The target is peptidyl-tRNA hydrolase from Caudoviricetes.

Target sequence: MEKPVLKYKCYILLREDLEMPQGKFAVQVGHGIDQAWSKYLEYKNSSNTNDIIAVSNFEDWVSEGRRKIVLRLKDEDHMNKIKEKIQSNSTEPYFVHDIFDYGFNFFDGLTQTGLIIYPTQCEISAVKRLRCW

Starting nanobody, numbered sequentially along the chain: EVQLLESGGGLVQPGGSLRLSCAASGRTDSSGDMAWFRQAPGKERELVSEIFSDGLTIYADSVKGRFTISRDNSKNTLYLQMNSLKPEDTAVYYCNADIDLDGKFDFYWGQGTLVTVSS

The predicted pose of the binder on its target:
Amino acid sequence: MEKPVLKYKCYILLREDLEMPQGKFAVQVGHGIDQAWSKYLEYKNSSNTNDIIAVSNFEDWVSEGRRKIVLRLKDEDHMNKIKEKIQSNSTEPYFVHDIFDYGFNFFDGLTQTGLIIYPTQCEISAVKRLRCW
Amino acid sequence: EVQLLESGGGLVQPGGSLRLSCAASGRTDSSGDMAWFRQAPGKERELVSEIFSDGLTIYADSVKGRFTISRDNSKNTLYLQMNSLKPEDTAVYYCNADIDLDGKFDFYWGQGTLVTVSS
Repeated sequence: MEKPVLKYKCYILLREDLEMPQGKFAVQVGHGIDQAWSKYLEYKNSSNTNDIIAVSNFEDWVSEGRRKIVLRLKDEDHMNKIKEKIQSNSTEPYFVHDIFDYGFNFFDGLTQTGLIIYPTQCEISAVKRLRCW
Repeated sequence: EVQLLESGGGLVQPGGSLRLSCAASGRTDSSGDMAWFRQAPGKERELVSEIFSDGLTIYADSVKGRFTISRDNSKNTLYLQMNSLKPEDTAVYYCNADIDLDGKFDFYWGQGTLVTVSS
């Protein structure tokens, strides 16, 4: 029995310089996914062509098994540069969103811990040099 | 067509230095970010260093403080200055670049240059 070829993935990019404990790291993945679902609901209320495509991509991603790939960002400057590269790609509409933690326990206030790329089947050149966690 | 050509590899004693070069040639609209990767025998290819188009640099922890990435835009050339070399730096070193050609960025790889660090 061959494994299915999965087309859709959700990239979650997290800062390694923050040295998050295992539980805090896991919570950031949760924050990213909460953001993706919130954006899905927002896009469902839109007639914009790119939002309609995003809704379809998200629903296909869900039905396919919600594959997630978690990659390393070196630090804040690297995160900002990678976000800039994702946003400047004109070949496909990519939706990238910030992942924030309010900093109640580990961090000293509101901290951007990473980025999430909304589910897509596109190859994303900006993340190809990033190492897996 | 774009070509990446690495040079400067060789045999060096521990503690020694080498400078790798990667010349980009052919038709290019612009060069984006550039990087050095390496692959030791039996291991996966790993990022050594990256230099972004705005000059920001990233280093693997294992080489930070010993290696320096730089580029010379007038020569379309990427460099890696490797100091205080260790046996664990032995690998084939690959040049990697984002090249904008006809409005599309894509990844290009060189063929690699062997660096051997041994006494």

Every structure and affinity change described here was computed, and none was measured experimentally.

## Step 1: Positions 58 and 107

Changing the binder's isoleucine 58 to aspartate and phenylalanine 107 to glutamine sharply decreased predicted affinity. Ile58, in CDR2, had rested against target Lys74 and His78, and Phe107, in CDR3, against Ser125, Lys128 and Arg129. With both made polar, no reliable complex emerged, perhaps because too much nonpolar contact was lost.

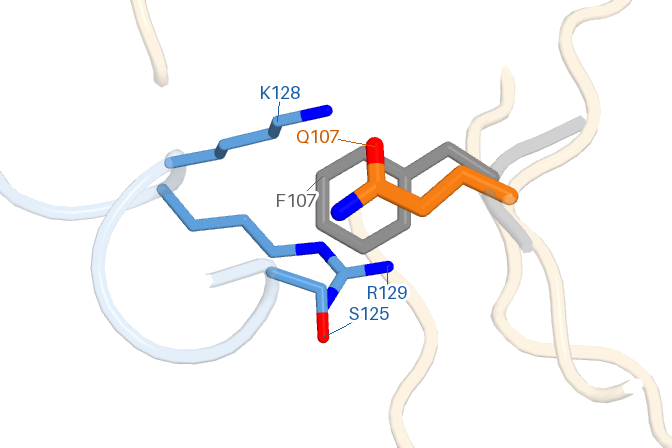
Phenylalanine 107 (old, gray) to glutamine (new, orange), with target Ser125, Lys128 and Arg129 in blue. In every panel, a dashed line is a polar contact in that particular model; some don't hold up in repeat predictions, and the text doesn't count them.

## Step 2: Positions 58 and 107 again

Isoleucine 58 to asparagine, with phenylalanine 107 to aspartate, also brought a large decrease in predicted affinity. Aspartate might seem suited to target Lys128 and Arg129, but it offers little surface to their long carbon chains. The binder's placement was again uncertain.

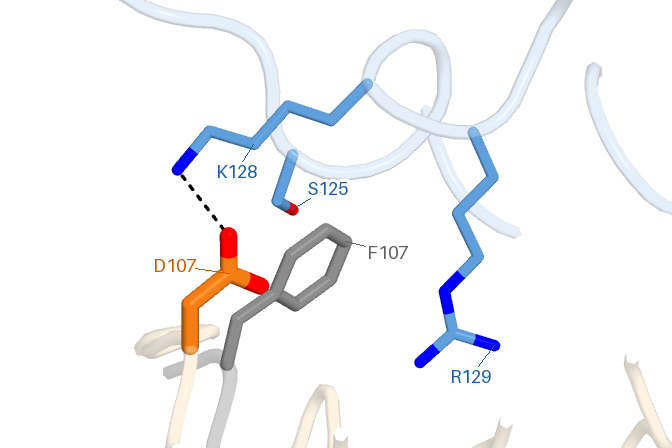
Phenylalanine 107 to aspartate, beside target Ser125, Lys128 and Arg129.

## Step 3: Position 52

With phenylalanine 52 to aspartate, predicted affinity fell steeply. This CDR2 ring had covered His78, Lys81 and Lys85 on a target helix, and without it the model found no convincing complex. Despite its positive charge, the patch seemed to need a broad nonpolar partner.

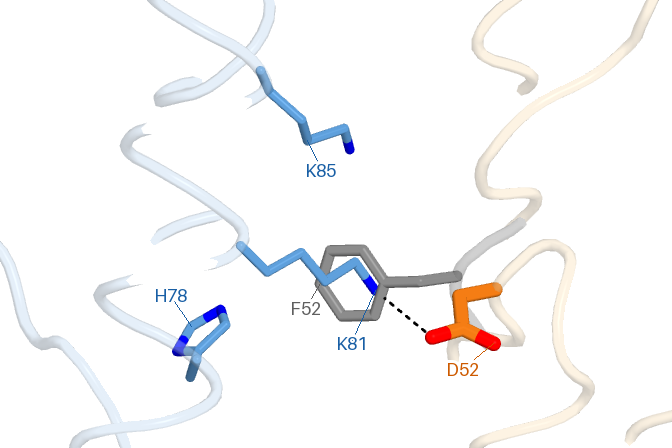
Phenylalanine 52 to aspartate, with target His78, Lys81 and Lys85.

## Step 4: Positions 52, 59, 100 and 105

Phenylalanine 52 to tryptophan, tyrosine 59 to isoleucine, aspartate 100 to lysine and phenylalanine 105 to isoleucine together increased predicted affinity, and became part of the parent sequence.

Trp52 kept target Lys81 and Lys85 while exchanging His78 for the hydrophobic Ile82. The other edited residues made glancing contact at most. Binder Asp33 and Thr57 gained backbone hydrogen bonds with target Arg129 and Lys81, respectively, while Asp54 and Asp98 lost salt bridges to Lys81 and Lys85, and Phe107 left Ser125. The larger ring is a plausible contributor, but it was never tested alone.

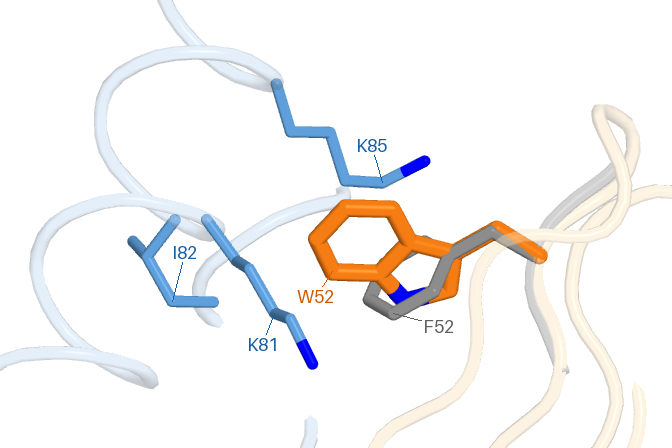
Phenylalanine 52 to tryptophan near target Lys81, Ile82 and Lys85, with the old binder laid onto the new pose.

## Step 5: Positions 33, 56, 58 and 107

Predicted affinity decreased with aspartate 33 to glutamine, leucine 56 to tryptophan, isoleucine 58 to valine and phenylalanine 107 to isoleucine.

In CDR1, Gln33 still hydrogen-bonded to target Arg129 but lacked the salt bridge to Lys85. Trp56 spread from Lys81 onto Asp77 and His78, the shorter Val58 only grazed the target, and Ile107 stayed against Lys128 and Arg129. Binder Asp54 and Asp98 regained their salt bridges, but Ala35 and Glu50 lost hold of Arg129, which may have mattered more.

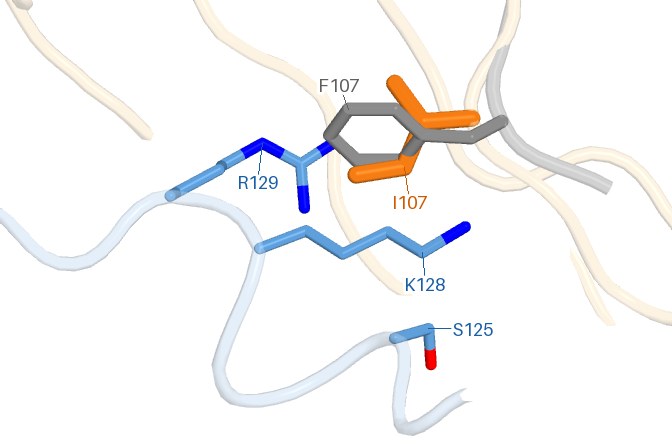
Phenylalanine 107 to isoleucine near target Ser125, Lys128 and Arg129, with the old binder laid onto the new pose.

## Step 6: Positions 99 and 107

Isoleucine 99 to threonine and phenylalanine 107 to leucine produced a large increase in predicted affinity, and both were carried forward.

Position 99 made no lasting target contact before or after. Leu107 kept target Lys128 and let go of Arg129, while nearby binder Ile105 settled against Glu123 and Ile124, forming a backbone hydrogen bond with Glu123. The pair may have let CDR3 fit this target loop more closely, though neither edit can claim the credit alone.

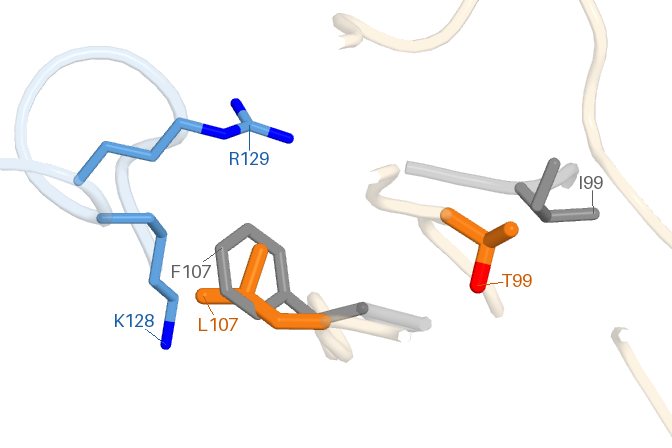
Phenylalanine 107 to leucine and isoleucine 99 to threonine, with target Lys128 and Arg129.

## Step 7: Position 35

Alanine 35 to tryptophan greatly decreased predicted affinity. The alanine's methyl group had sat directly against target Arg129. A bulky indole probably took the space the arginine needed, and the binder could no longer be placed with confidence.

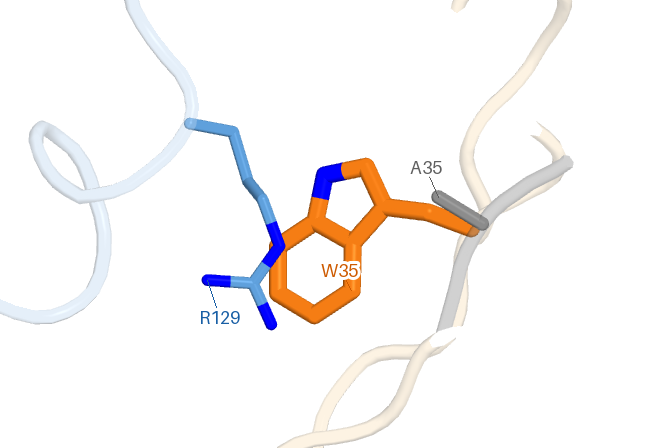
Alanine 35 to tryptophan, beside target Arg129.

## Step 8: Position 97

A large drop in predicted affinity followed alanine 97 to leucine. At the base of CDR3, Ala97 had only brushed target Arg129, yet the variant gave no trustworthy complex. So light a contact explains little, although a larger side chain may have disturbed the loop's footing.

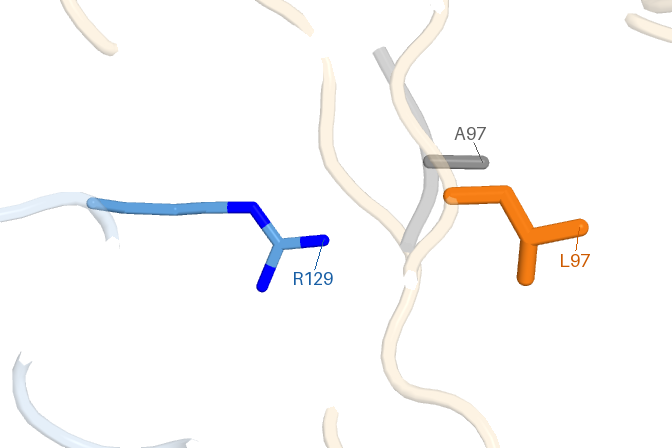
Alanine 97 to leucine, near target Arg129.

## Step 9: Position 102

Aspartate 102 to asparagine left predicted affinity essentially unchanged. Neither side chain engaged the target consistently, so this CDR3 charge appeared dispensable. The parent sequence kept its aspartate.

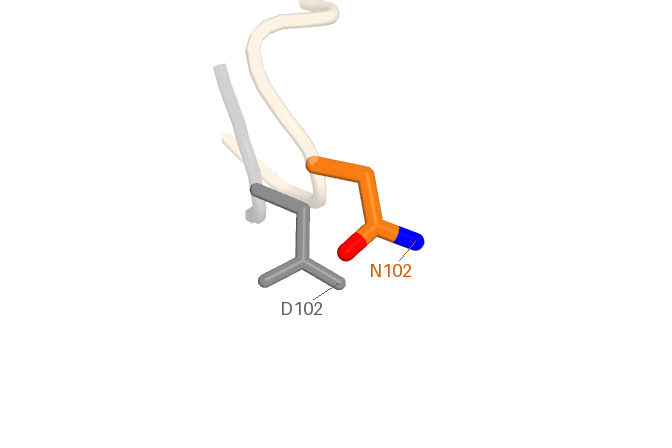
Aspartate 102 to asparagine, with no target residue close enough to draw.

## Step 10: Positions 54, 56, 101 and 107

Aspartate 54 to serine, leucine 56 to threonine, leucine 101 to glutamate and leucine 107 to aspartate decreased predicted affinity substantially.

Positions 54, 56 and 101 had no persistent target contact in either design. Asp107 replaced leucine's nonpolar contact with target Lys128 by a salt bridge, and the binder shifted on the target. Neither that bridge nor the loss of a like-charge pairing between binder Asp61 and target Asp75 rescued the combination.

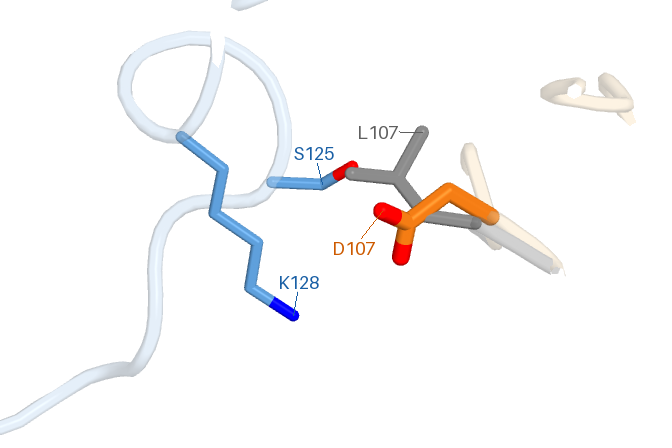
Leucine 107 to aspartate near target Ser125 and Lys128, with the old binder laid onto the new pose.

## Step 11: Position 58

On its own, isoleucine 58 to aspartate decreased predicted affinity. Asp58 formed salt bridges with target Lys74 and Lys81, and binder Ile59 gained a backbone hydrogen bond with Lys74. However, isoleucine's close fit against His78 and Lys81 was gone, and the new carboxylate lay near target Asp77. Lost packing and charge repulsion likely outweighed the gains.

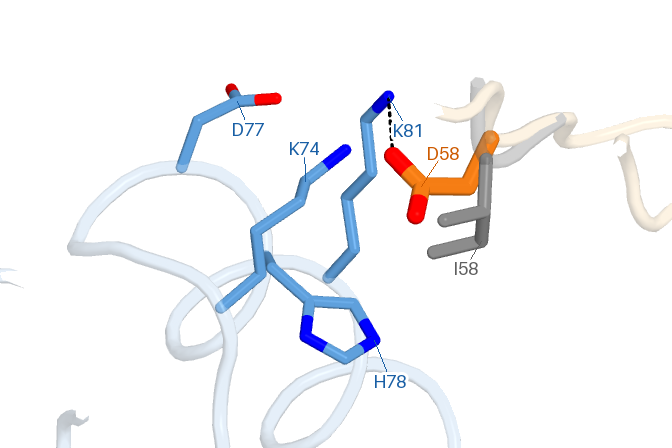
Isoleucine 58 to aspartate, among target Lys74, Asp77, His78 and Lys81.

## Step 12: Position 96

Asparagine 96 to arginine sent predicted affinity far below that of the parent sequence. Asn96 had hydrogen-bonded to target Arg129 from the start of CDR3. Its long, positive replacement probably crowded and repelled that arginine, and no dependable binding mode was found.

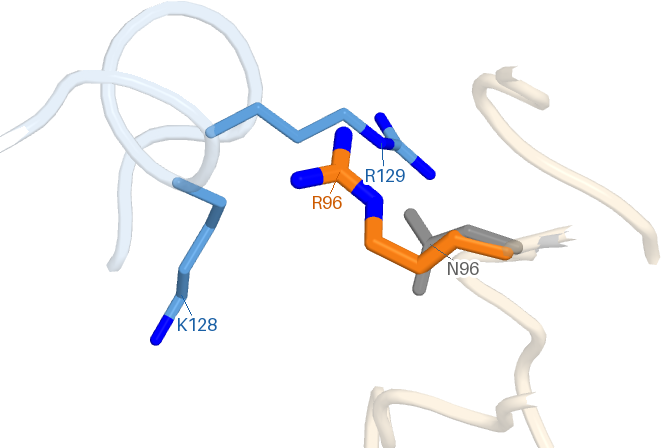
Asparagine 96 to arginine near target Lys128 and Arg129, with the variant laid onto the earlier design's pose.

## Step 13: Positions 50, 52, 59 and 97

Predicted affinity decreased sharply after glutamate 50 to tyrosine, tryptophan 52 to aspartate, isoleucine 59 to aspartate and alanine 97 to aspartate.

The set removed Glu50's salt bridge to target Arg129 and the ring covering Lys81, Ile82 and Lys85, while putting charges at two positions with only faint target contact. The complex was left unresolved. Given step 3, Asp52 alone might have been enough to cause this.

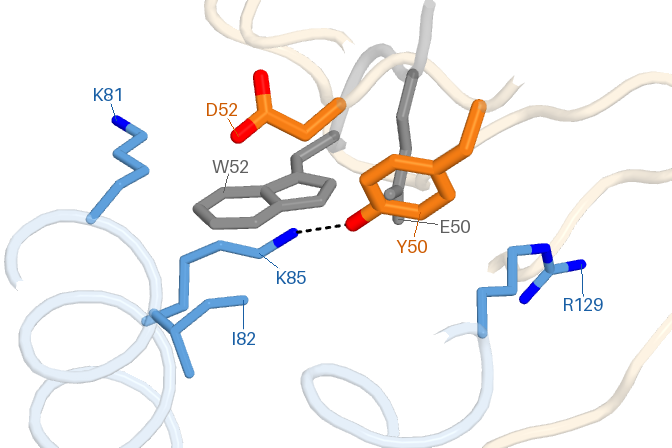
Tryptophan 52 to aspartate and glutamate 50 to tyrosine, with target Lys81, Ile82, Lys85 and Arg129.

## Step 14: Position 56

Leucine 56 to valine increased predicted affinity and joined the parent sequence. Leu56 had touched target Lys81 earlier, but no longer did so consistently after step 6. Val56 restored that contact, suggesting that its compact, nonpolar shape sat better against the lysine.

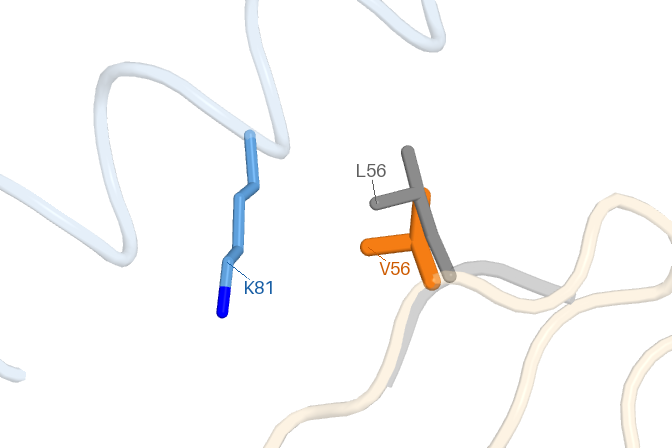
Leucine 56 to valine, beside target Lys81.

## Step 15: Positions 54 and 106

Aspartate 54 to threonine and aspartate 106 to isoleucine made no appreciable difference to predicted affinity, and were not kept. Neither position held a stable target contact before or after, so the lost charges apparently had little role in binding.

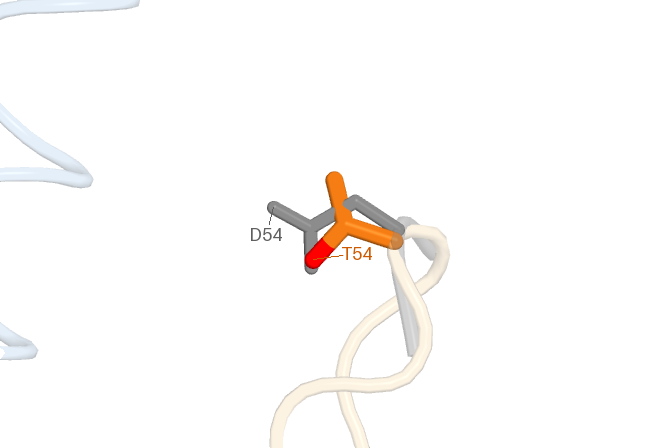
Aspartate 54 to threonine, with no target residue near enough to show.

## Step 16: Positions 33 and 58

Aspartate 33 to glutamate, paired with isoleucine 58 to leucine, lowered predicted affinity. Glu33 kept the salt bridge to target Lys85 and leaned against that residue, but the backbone hydrogen bond with Arg129 disappeared. Leu58 still met His78 and Lys81, and binder Ile59 gained a backbone hydrogen bond with Lys74. The weakened hold on Arg129 is one possible cause, though the edits were not separated.

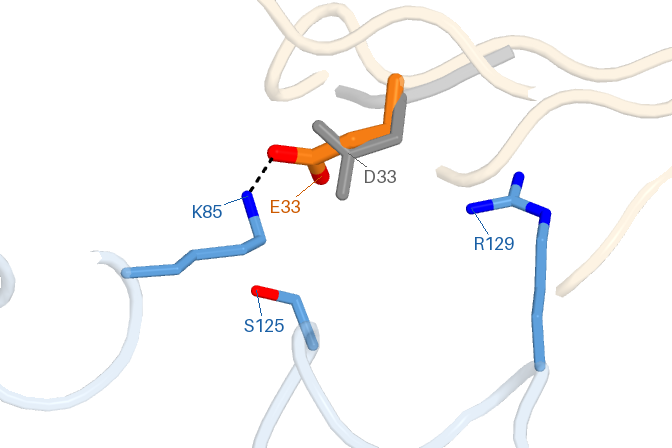
Aspartate 33 to glutamate, with target Lys85, Ser125 and Arg129.

## Step 17: Positions 58 and 96

Isoleucine 58 to leucine with asparagine 96 to tyrosine caused a steep decrease in predicted affinity, leaving no credible complex. Leu58 had preserved contact with target His78 and Lys81 in step 16, so suspicion falls mainly on Tyr96, which put a bulky ring where asparagine had hydrogen-bonded to Arg129.

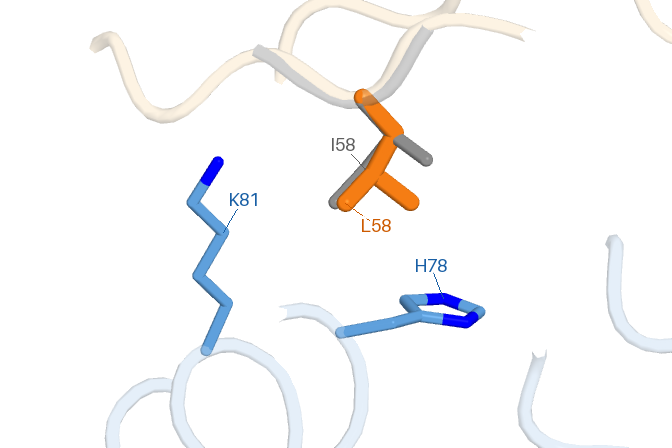
Isoleucine 58 to leucine near target His78 and Lys81, with the variant laid onto the earlier design's pose.

## What the predictions favor

The best design came from step 14, with a confidently modelled interface and much higher predicted affinity than the start. It carried Trp52, Val56, Ile59, Thr99, Lys100, Ile105 and Leu107.

Final sequence: EVQLLESGGGLVQPGGSLRLSCAASGRTDSSGDMAWFRQAPGKERELVSEIWSDGVTIIADSVKGRFTISRDNSKNTLYLQMNSLKPEDTAVYYCNADTKLDGKIDLYWGQGTLVTVSS

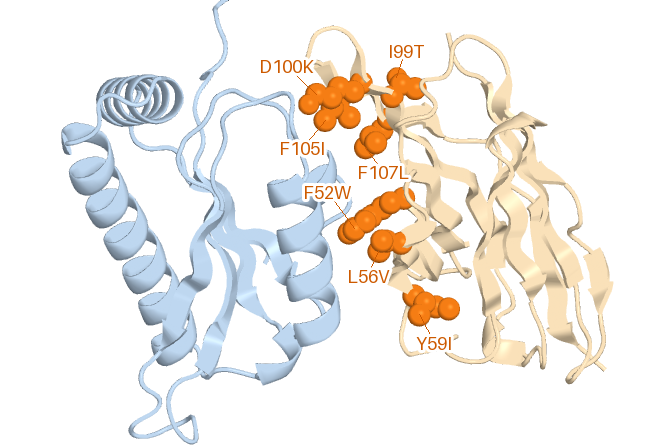
The final complex, with the target pale blue, the binder pale orange and side chains that differ from the start as orange spheres.

The predictions favor a close-fitting, acidic site for target Arg129. Binder Glu50 and Asp98 supplied salt bridges, Asn96 a hydrogen bond, and Ala35 and framework Phe37 nonpolar contact. Asp33 linked the arginine, through a backbone hydrogen bond, with a salt bridge to target Lys85.

Along the target helix from His78 to Lys85, they favor an aromatic ring at binder position 52, a compact valine at 56 and isoleucine at 58. In CDR3, they favor Ile105 against the target stretch from Glu123 to Lys128, with a nonpolar residue at 107, although Leu107 was no longer among the final design's main contacts. Binder Asp61 and Lys100 added salt bridges to target Lys74 and Glu92, whereas charges at binder positions 54, 102 and 106 seemed to matter little.

The models argue against larger side chains at binder positions 35, 96 and 97, and against trading nonpolar contact for aspartate at 52, 58 or 107, however inviting the target's lysines look.